# A nanobody against a replication protein from an Omnitrophica bacterium

The surface this nanobody covered on its target, a replication protein from an Omnitrophica bacterium, combined strands, helices and the loops beside them. Hydrophobic side chains lay there among numerous lysines and a few acidic residues.

Target sequence: MKKLSGIPVPFLFAMHDLRANPQVEDGYVQIANELMDAIISYPFKNSELKIVLTIIRKTYGWKKKKDRLSFSQISKLSRVSIRHTKRVIKNLVLDNVILKEKIANNNILGLNKDYYSWSLWKTLNPGDRIVTGKVSDSALQR

Starting nanobody sequence: EVQLVESGGGVVQPGGSLRLSCVASRIISKLPSVAWYRQTPGNQRDWLATINIYNAINYADSVKGRFTVSRDNAKNTVYLQMNSLRPEDTALYYCRDLLDDYWGQGTLVTVSS

Co-folded model of the target and the binder:
């Protein structure tokens, strides 16, 4: 059993070096609140959400809409096995949540910001246009 | 990089059919994911359908069963076949690559008697 009153001062000081204290000044992912709300609302399975967040971190986290991302890289970062990662990404593309393009020999991935077009979106909220009330935040405007 | 240009709009009677074309501006071995949208005056653009790199197609409920998307890679073209047209399908129709910010001028479809 630990004696809290007996902990040496040097030990307590070393424990401060192991704490987490993230600050937005050190970096952040900039994503529209409306899009974040859509991600929260969509019925992702656990591994699907991890992979979507990984793709967002590797695109929006570098102020991009898309980037070259390998399945191995996504698997490592998301903590999802490589086989499951490949299957999940294919299904996310089939659901129109993730967009995939080939440029030269590279796979380019990005989040589809038009969440109304995500396959299960219409199942949850058929004809619900209330979520699209923030047209100014949409990448579809010219 | 790749620009998509819409064509094939026109005037058609209710219940009629029309086929729109979406042509890529450069030679590519495979067309990107292409989405069709439409817009009526005073409203935002509505998503209709997307054909992805796996050739799987997603449709909006409002057009499912009436509209069909197809792809011809030899012609760098995606088609939107519109059947059983209704007056509410009157709109300016667009195609686009969702990873790019480009919107073309669109092609007008008018459904009226």
């Amino acid at each position: 059993m630990k004696k809290l009153s007996g902990i040496p001062v040097p030990f307590l000081f070393a424990m401060h070096d192991l704490r987490a204290n993230p600050q937005v000044e050190d970096g952040y992912v900039q994503i529209a609140n409306e899009l974040m709300d859509a991600i929260i609302s969509y019925p992702f399975k656990n591994s699907e959400l991890k992979i979507v967040l990984t793709i967002i971190r590797k695109t929006y986290g570098w102020k991009k809409k898309k980037d070259r991302l390998s399945f191995s890289q996504i698997s490592k970062l998301s903590r999802v096995s490589i086989r499951h990662t490949k299957r999940v990404i294919k299904n996310l593309v089939l659901d129109n949540v993730i967009l995939k393009e080939k440029i030269a020999n590279n796979n380019i991935l990005g989040l589809n910001k038009d969440y109304y077009s995500w396959s299960l979106w219409k199942t949850l909220n058929p004809g619900d246009r209330i979520v699209t009330g923030k047209v100014s935040d949409s990448a579809l405007q010219r | 990089e790749v620009q998509l240009v819409e064509s094939g709009g026109g005037v058609v009677q209710p219940g009629g059919s029309l086929r729109l074309s979406c042509v890529a501006s450069r030679i590519i071995s495979k067309l990107p994911s292409v989405a069709w949208y439409r817009q009526t005056p005073g409203n935002q653009r509505d998503w209709l359908a997307t054909i992805n790199i796996y050739n799987a197609i997603n449709y909006a409920d409002s057009v499912k069963g009436r509209f069909t998307v197809s792809r011809d890679n030899a012609k760098n073209t995606v088609y939107l076949q519109m059947n059983s047209l209704r007056p509410e399908d009157t709109a300016l129709y667009y195609c686009r690559d969702l990873l790019d910010d480009y919107w073309g001028q669109g092609t007008l479809v008018t459904v009226s008697s």

All structures and outcomes here were computed predictions, and none was measured. Residues are numbered sequentially along each chain, without an antibody numbering scheme. Each design was made from and compared with the reference, meaning the best design up to that point, initially the starting nanobody.

## Pro32Leu/Leu98Gln

Predicted affinity after Pro32Leu/Leu98Gln stood below that of the reference. Binder Pro32, in CDR1, had rested against target Glu101, and Leu98, in CDR3, against target Leu99. The variant could not be placed reliably. A polar glutamine may have suited the target leucine poorly, but neither change was tested alone.

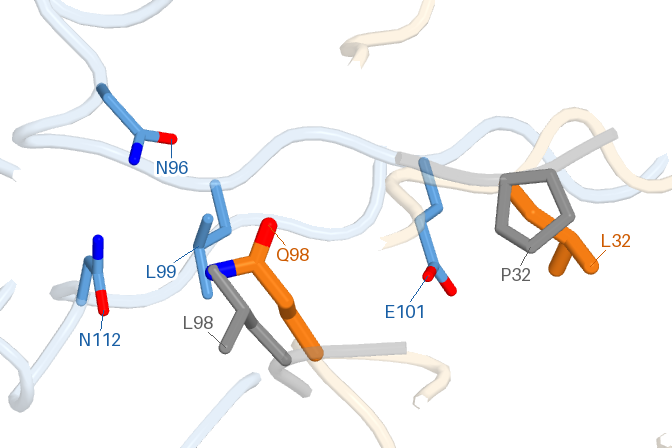
Pro32Leu/Leu98Gln is shown with old side chains in gray, new ones in orange, and target Asn96, Leu99, Glu101 and Asn112 in blue. Each close-up shows one of several predicted models, with close polar atoms joined by dashes; the text counts only contacts that most of the models share.

## Pro32Leu/Ile57Thr

The computed verdict on Pro32Leu/Ile57Thr was that it strongly destabilized binding. Binder Ile57, in CDR2, had no consistent target partner, and the new binding geometry was uncertain. Losing the proline, which restricts backbone motion, was a plausible but unproven liability shared with the previous design.

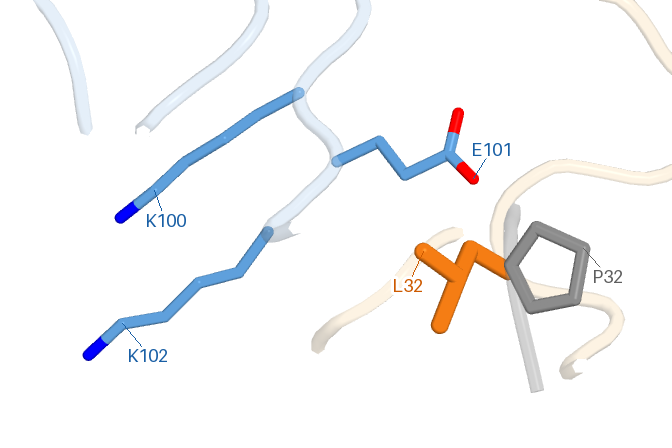
Pro32Leu is shown beside target Lys100, Glu101 and Lys102.

## Arg96Tyr

Given Arg96Tyr, the binder was predicted to bind the target far worse. Its Arg96, at the base of CDR3, had made no lasting target contact, and the variant yielded no dependable pose, so contacts did not explain the loss.

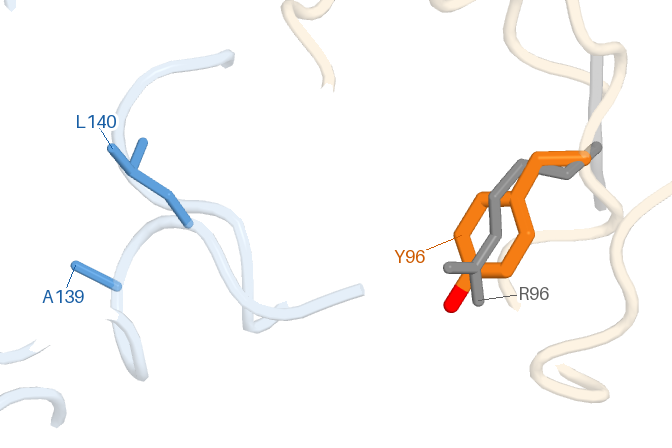
Arg96Tyr is shown with target Ala139 and Leu140.

## Pro32Ala/Arg96Glu

The modelled interaction of Pro32Ala/Arg96Glu lost much strength against the reference. It removed the proline that touched target Glu101 and reversed the charge at binder position 96. No trustworthy complex emerged, and either change could have been responsible.

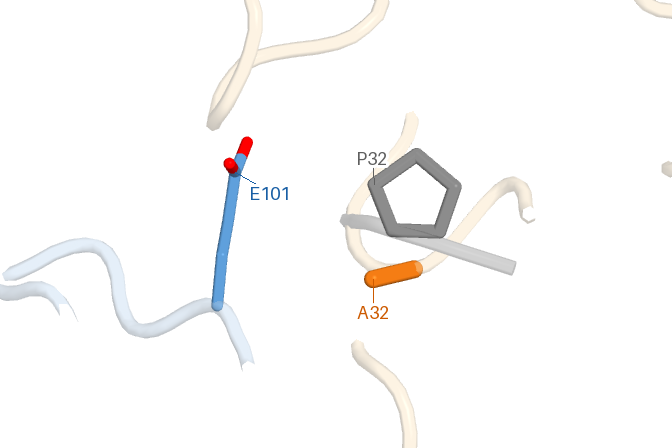
Pro32Ala is laid onto the earlier design's pose beside target Glu101.

## Leu99Val

The predicted effect of Leu99Val was much weaker binding. The binder's CDR3 leucine had nestled against target Lys66, Leu99, Glu101 and Gly110. Valine is also hydrophobic, but shorter and branched closer to the backbone, so it may have lacked the reach for this patch. Its own placement was unresolved.

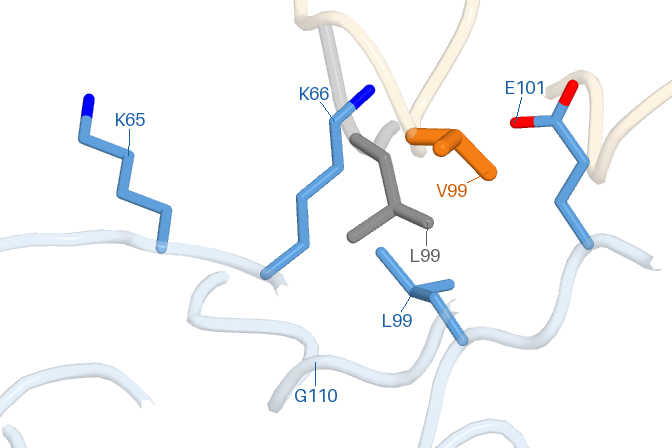
Leu99Val is shown among target Lys65, Lys66, Leu99, Glu101 and Gly110.

## Asp100Asn

Predicted affinity after Asp100Asn stood above that of the reference. The CDR3 aspartate had formed a salt bridge with target Lys66, whereas asparagine hydrogen-bonded to both Lys66 and Glu101 of the target. A neutral amide can donate and accept hydrogen bonds, which probably suited a spot between opposite charges.

Elsewhere, binder Leu99 reached target Ile108, and binder Asp97 no longer sat close to the like-charged target Glu101. Against that, binder Arg96 approached target Lys113, and binder Asp101 lost its salt bridge to target Lys65. This design became the reference.

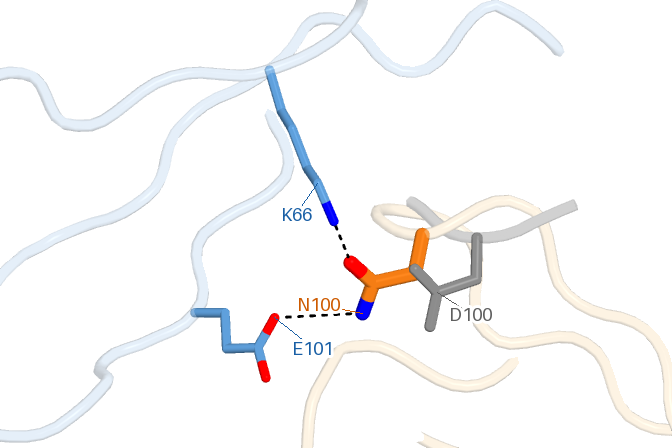
Asp100Asn is shown with target Lys66 and Glu101.

## Asp101Ala

Asp101Ala was computed to be strongly destabilizing for binding. In the new reference, this CDR3 aspartate formed a salt bridge with target Lys113. Alanine cannot pair with a charge, which may explain the loss, although the variant's pose was too uncertain to inspect.

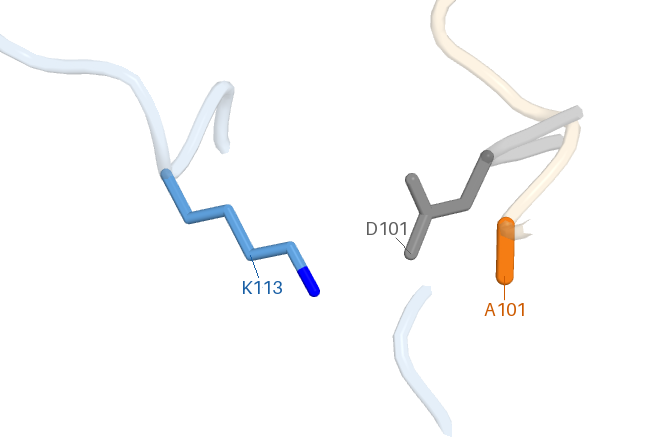
Asp101Ala is laid onto the earlier design's pose near target Lys113.

## Leu99Met

With Leu99Met, the binder was expected to bind the target better. Methionine kept the leucine's contacts with target Lys66, Leu99, Glu101 and Ile108 and added Lys100, although binder Asn100 lost its hydrogen bond to target Glu101. The longer, flexible side chain probably fitted more closely along this patch, where even charged residues offer nonpolar stems. The change was carried forward.

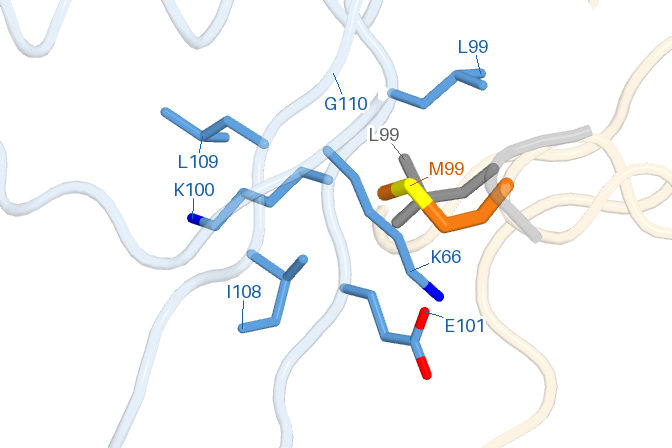
Leu99Met is shown against a target patch including Lys66, Leu99, Lys100, Glu101 and Ile108.

## Met99Phe

The modelled interaction of Met99Phe lost a great deal of strength against the reference. Phenylalanine touched the same target residues as methionine and added a backbone hydrogen bond to target Lys66, so the contacts did not account for the result. Together with the valine design, it suggested that shape and flexibility mattered here beyond hydrophobicity.

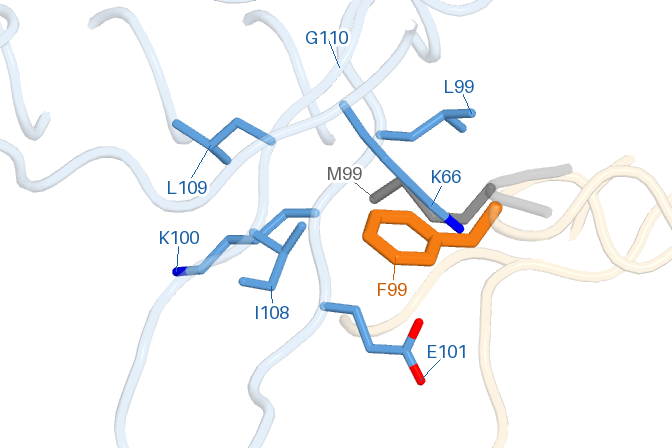
Met99Phe is shown with target residues including Lys66, Leu99, Lys100, Glu101 and Ile108.

## Ser33Val/Arg96Val

The expected effect of Ser33Val/Arg96Val was stronger binding. In CDR1, Ser33 had only grazed target Leu99 and Lys100, while Val33 lay against target Glu101 and made a backbone hydrogen bond to it. Binder Val96 had no regular partner, but the change removed a positive charge near target Lys113.

Binder Ser29 also gained contact with target Glu101 as Pro32 lost it, binder Asn58 met target Asn96, and binder Asp97 again approached target Glu101. Better CDR1 packing, reduced repulsion or both may have helped, though removing the arginine had not sufficed in the earlier tyrosine and glutamate designs. Both valines entered the reference.

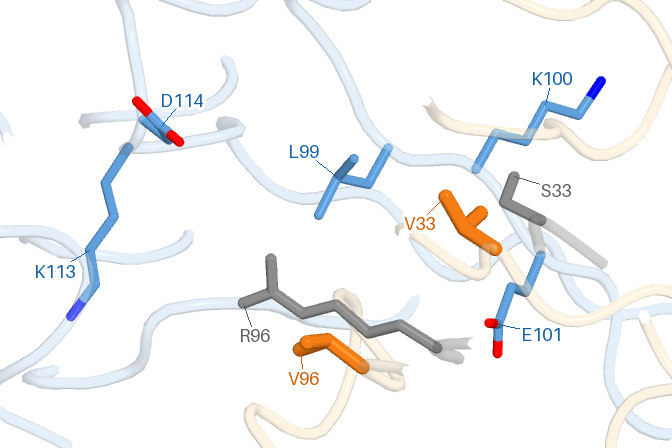
Ser33Val/Arg96Val is shown with target Leu99, Lys100, Glu101, Lys113 and Asp114.

## Asp101Tyr

Predicted affinity after Asp101Tyr fell far below that of the reference. By now, binder Asp101 only brushed target Lys113. Tyrosine leaned on target Lys65 and Lys113, but CDR1 residues Ile28 and Ser29 lost their respective contacts with target Ile103 and Glu101. The local gain may have come at the expense of another loop, or the missing negative charge may have mattered.

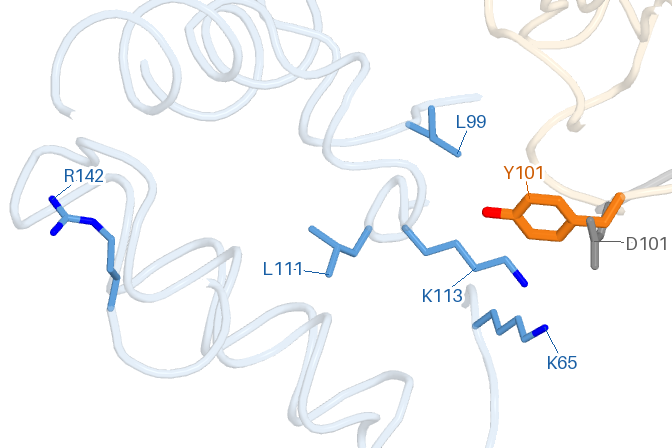
Asp101Tyr is shown among target Lys65, Leu99, Leu111, Lys113 and Arg142.

## Asn58Leu/Asp101Gln

For Asn58Leu/Asp101Gln, the computed verdict was a large destabilization of binding. Asn58, in CDR2, had hydrogen-bonded to target Ser119 and the backbone of target Leu94 while touching target Asn96. A leucine side chain cannot make those bonds, and glutamine removed the binder's charge near target Lys113. No reliable arrangement was found, and the two effects could not be separated.

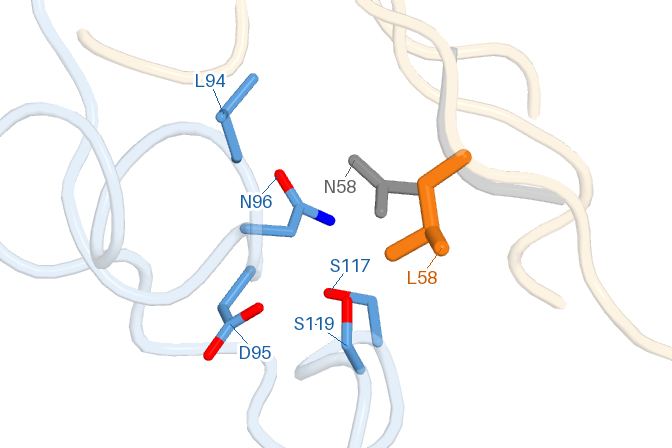
Asn58Leu is laid onto the earlier design's pose beside target Leu94, Asp95, Asn96, Ser117 and Ser119.

## Asp101Gly

Given Asp101Gly, the binder was predicted to bind far worse. Its position on the target was uncertain, and the aspartate's faint contact with target Lys113 hardly explained so large a loss. Since every replacement tried here removed a negative charge, attraction to nearby target lysines was one possible reason, and support for the shape of CDR3 another.

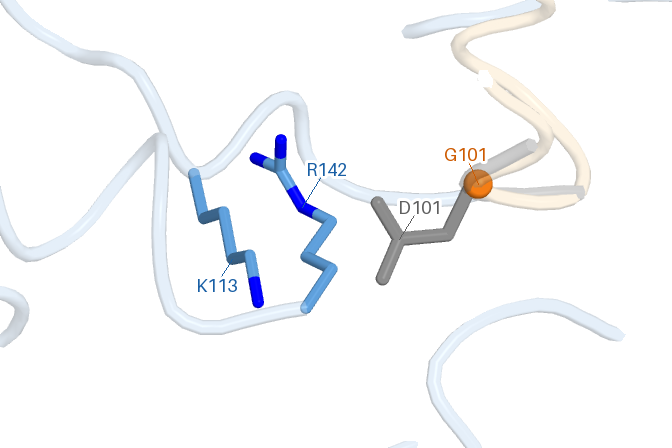
Asp101Gly is laid onto the earlier design's pose near target Lys113 and Arg142.

## Tyr54Lys

The modelled interaction of Tyr54Lys was far weaker than that of the reference. The CDR2 tyrosine had lain against target Lys90 and Val93 and hydrogen-bonded to target Lys100. No clear pose emerged for the variant, but exchanging an aromatic ring for a positive charge among lysines probably cost packing and added repulsion.

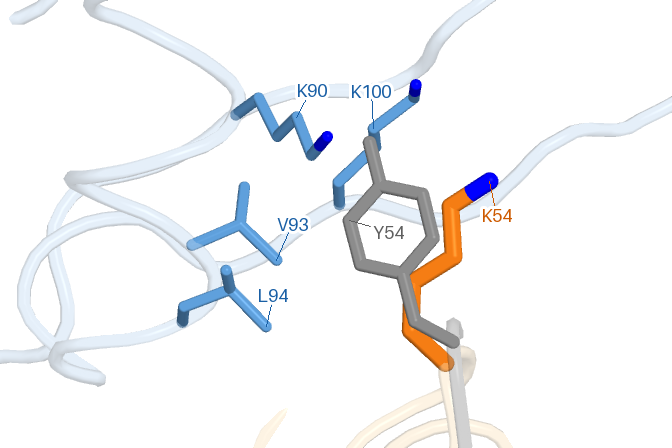
Tyr54Lys is shown with target Lys90, Val93, Leu94 and Lys100.

## Asn58Asp

The predicted effect of Asn58Asp was much weaker binding. The binder adopted a different pose, with Asp58 forming a salt bridge to target Arg79 in place of the contacts with target Leu94, Asn96 and Ser119. Aspartate resembles asparagine in shape but, like leucine, lacks its side-chain hydrogen-bond donor, which the original site probably needed.

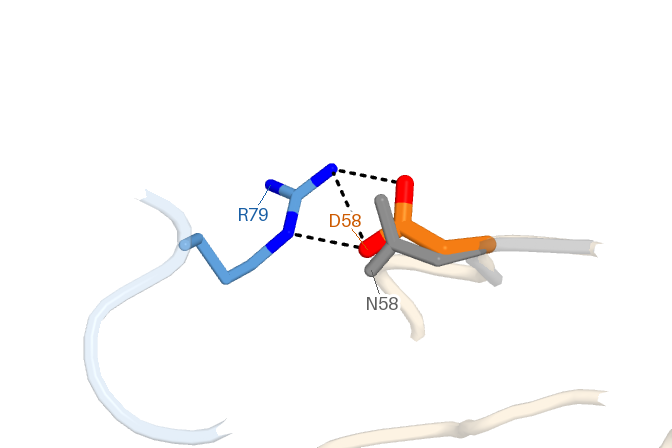
Asn58Asp is shown near target Arg79, with the old binder laid onto the new pose.

## Ser33Val/Arg96Val/Leu99Met/Asp100Asn

The best design carried these four changes. It was predicted to bind far better than the starting nanobody, and its interface was modelled with confidence.

Final sequence: EVQLVESGGGVVQPGGSLRLSCVASRIISKLPVVAWYRQTPGNQRDWLATINIYNAINYADSVKGRFTVSRDNAKNTVYLQMNSLRPEDTALYYCVDLMNDYWGQGTLVTVSS

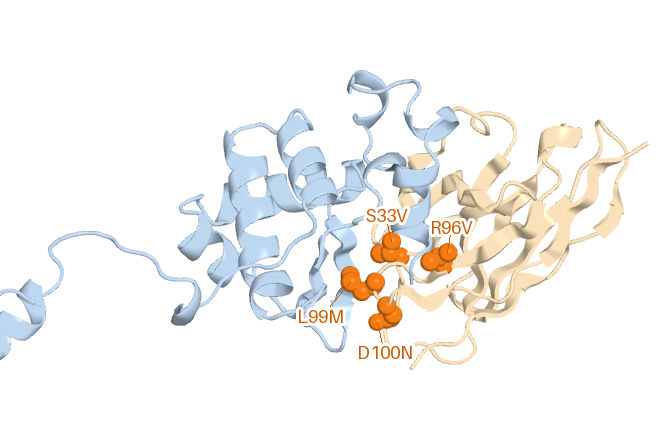
The whole final complex is shown with the target in pale blue, the binder in pale orange and the side chains that differ from the start as orange spheres.

## What this target wants from a binder

In CDR3, the predictions favored a long, flexible hydrophobic side chain at position 99, with methionine spanning target Lys66, Leu99, Lys100, Glu101 and Ile108. They also favored a neutral amide at binder position 100 beside target Lys66, and aspartate at binder position 101. Valines at binder positions 33 and 96 were favored as a pair, with the former against target Glu101.

In CDR2, they favored keeping the aromatic Tyr54 among the target's lysines and the amide of Asn58 by target Leu94 and Ser119. Binder Tyr37, Trp47, Thr50, Ile53 and Asp61 also contributed contacts but were never varied.

The predictions argued against valine or phenylalanine at binder position 99, a positive charge at 54, a negative charge at 58, tyrosine at 96 and replacing Asp101. The case for keeping binder Pro32 and Leu98 was less certain, because they were changed only in combinations.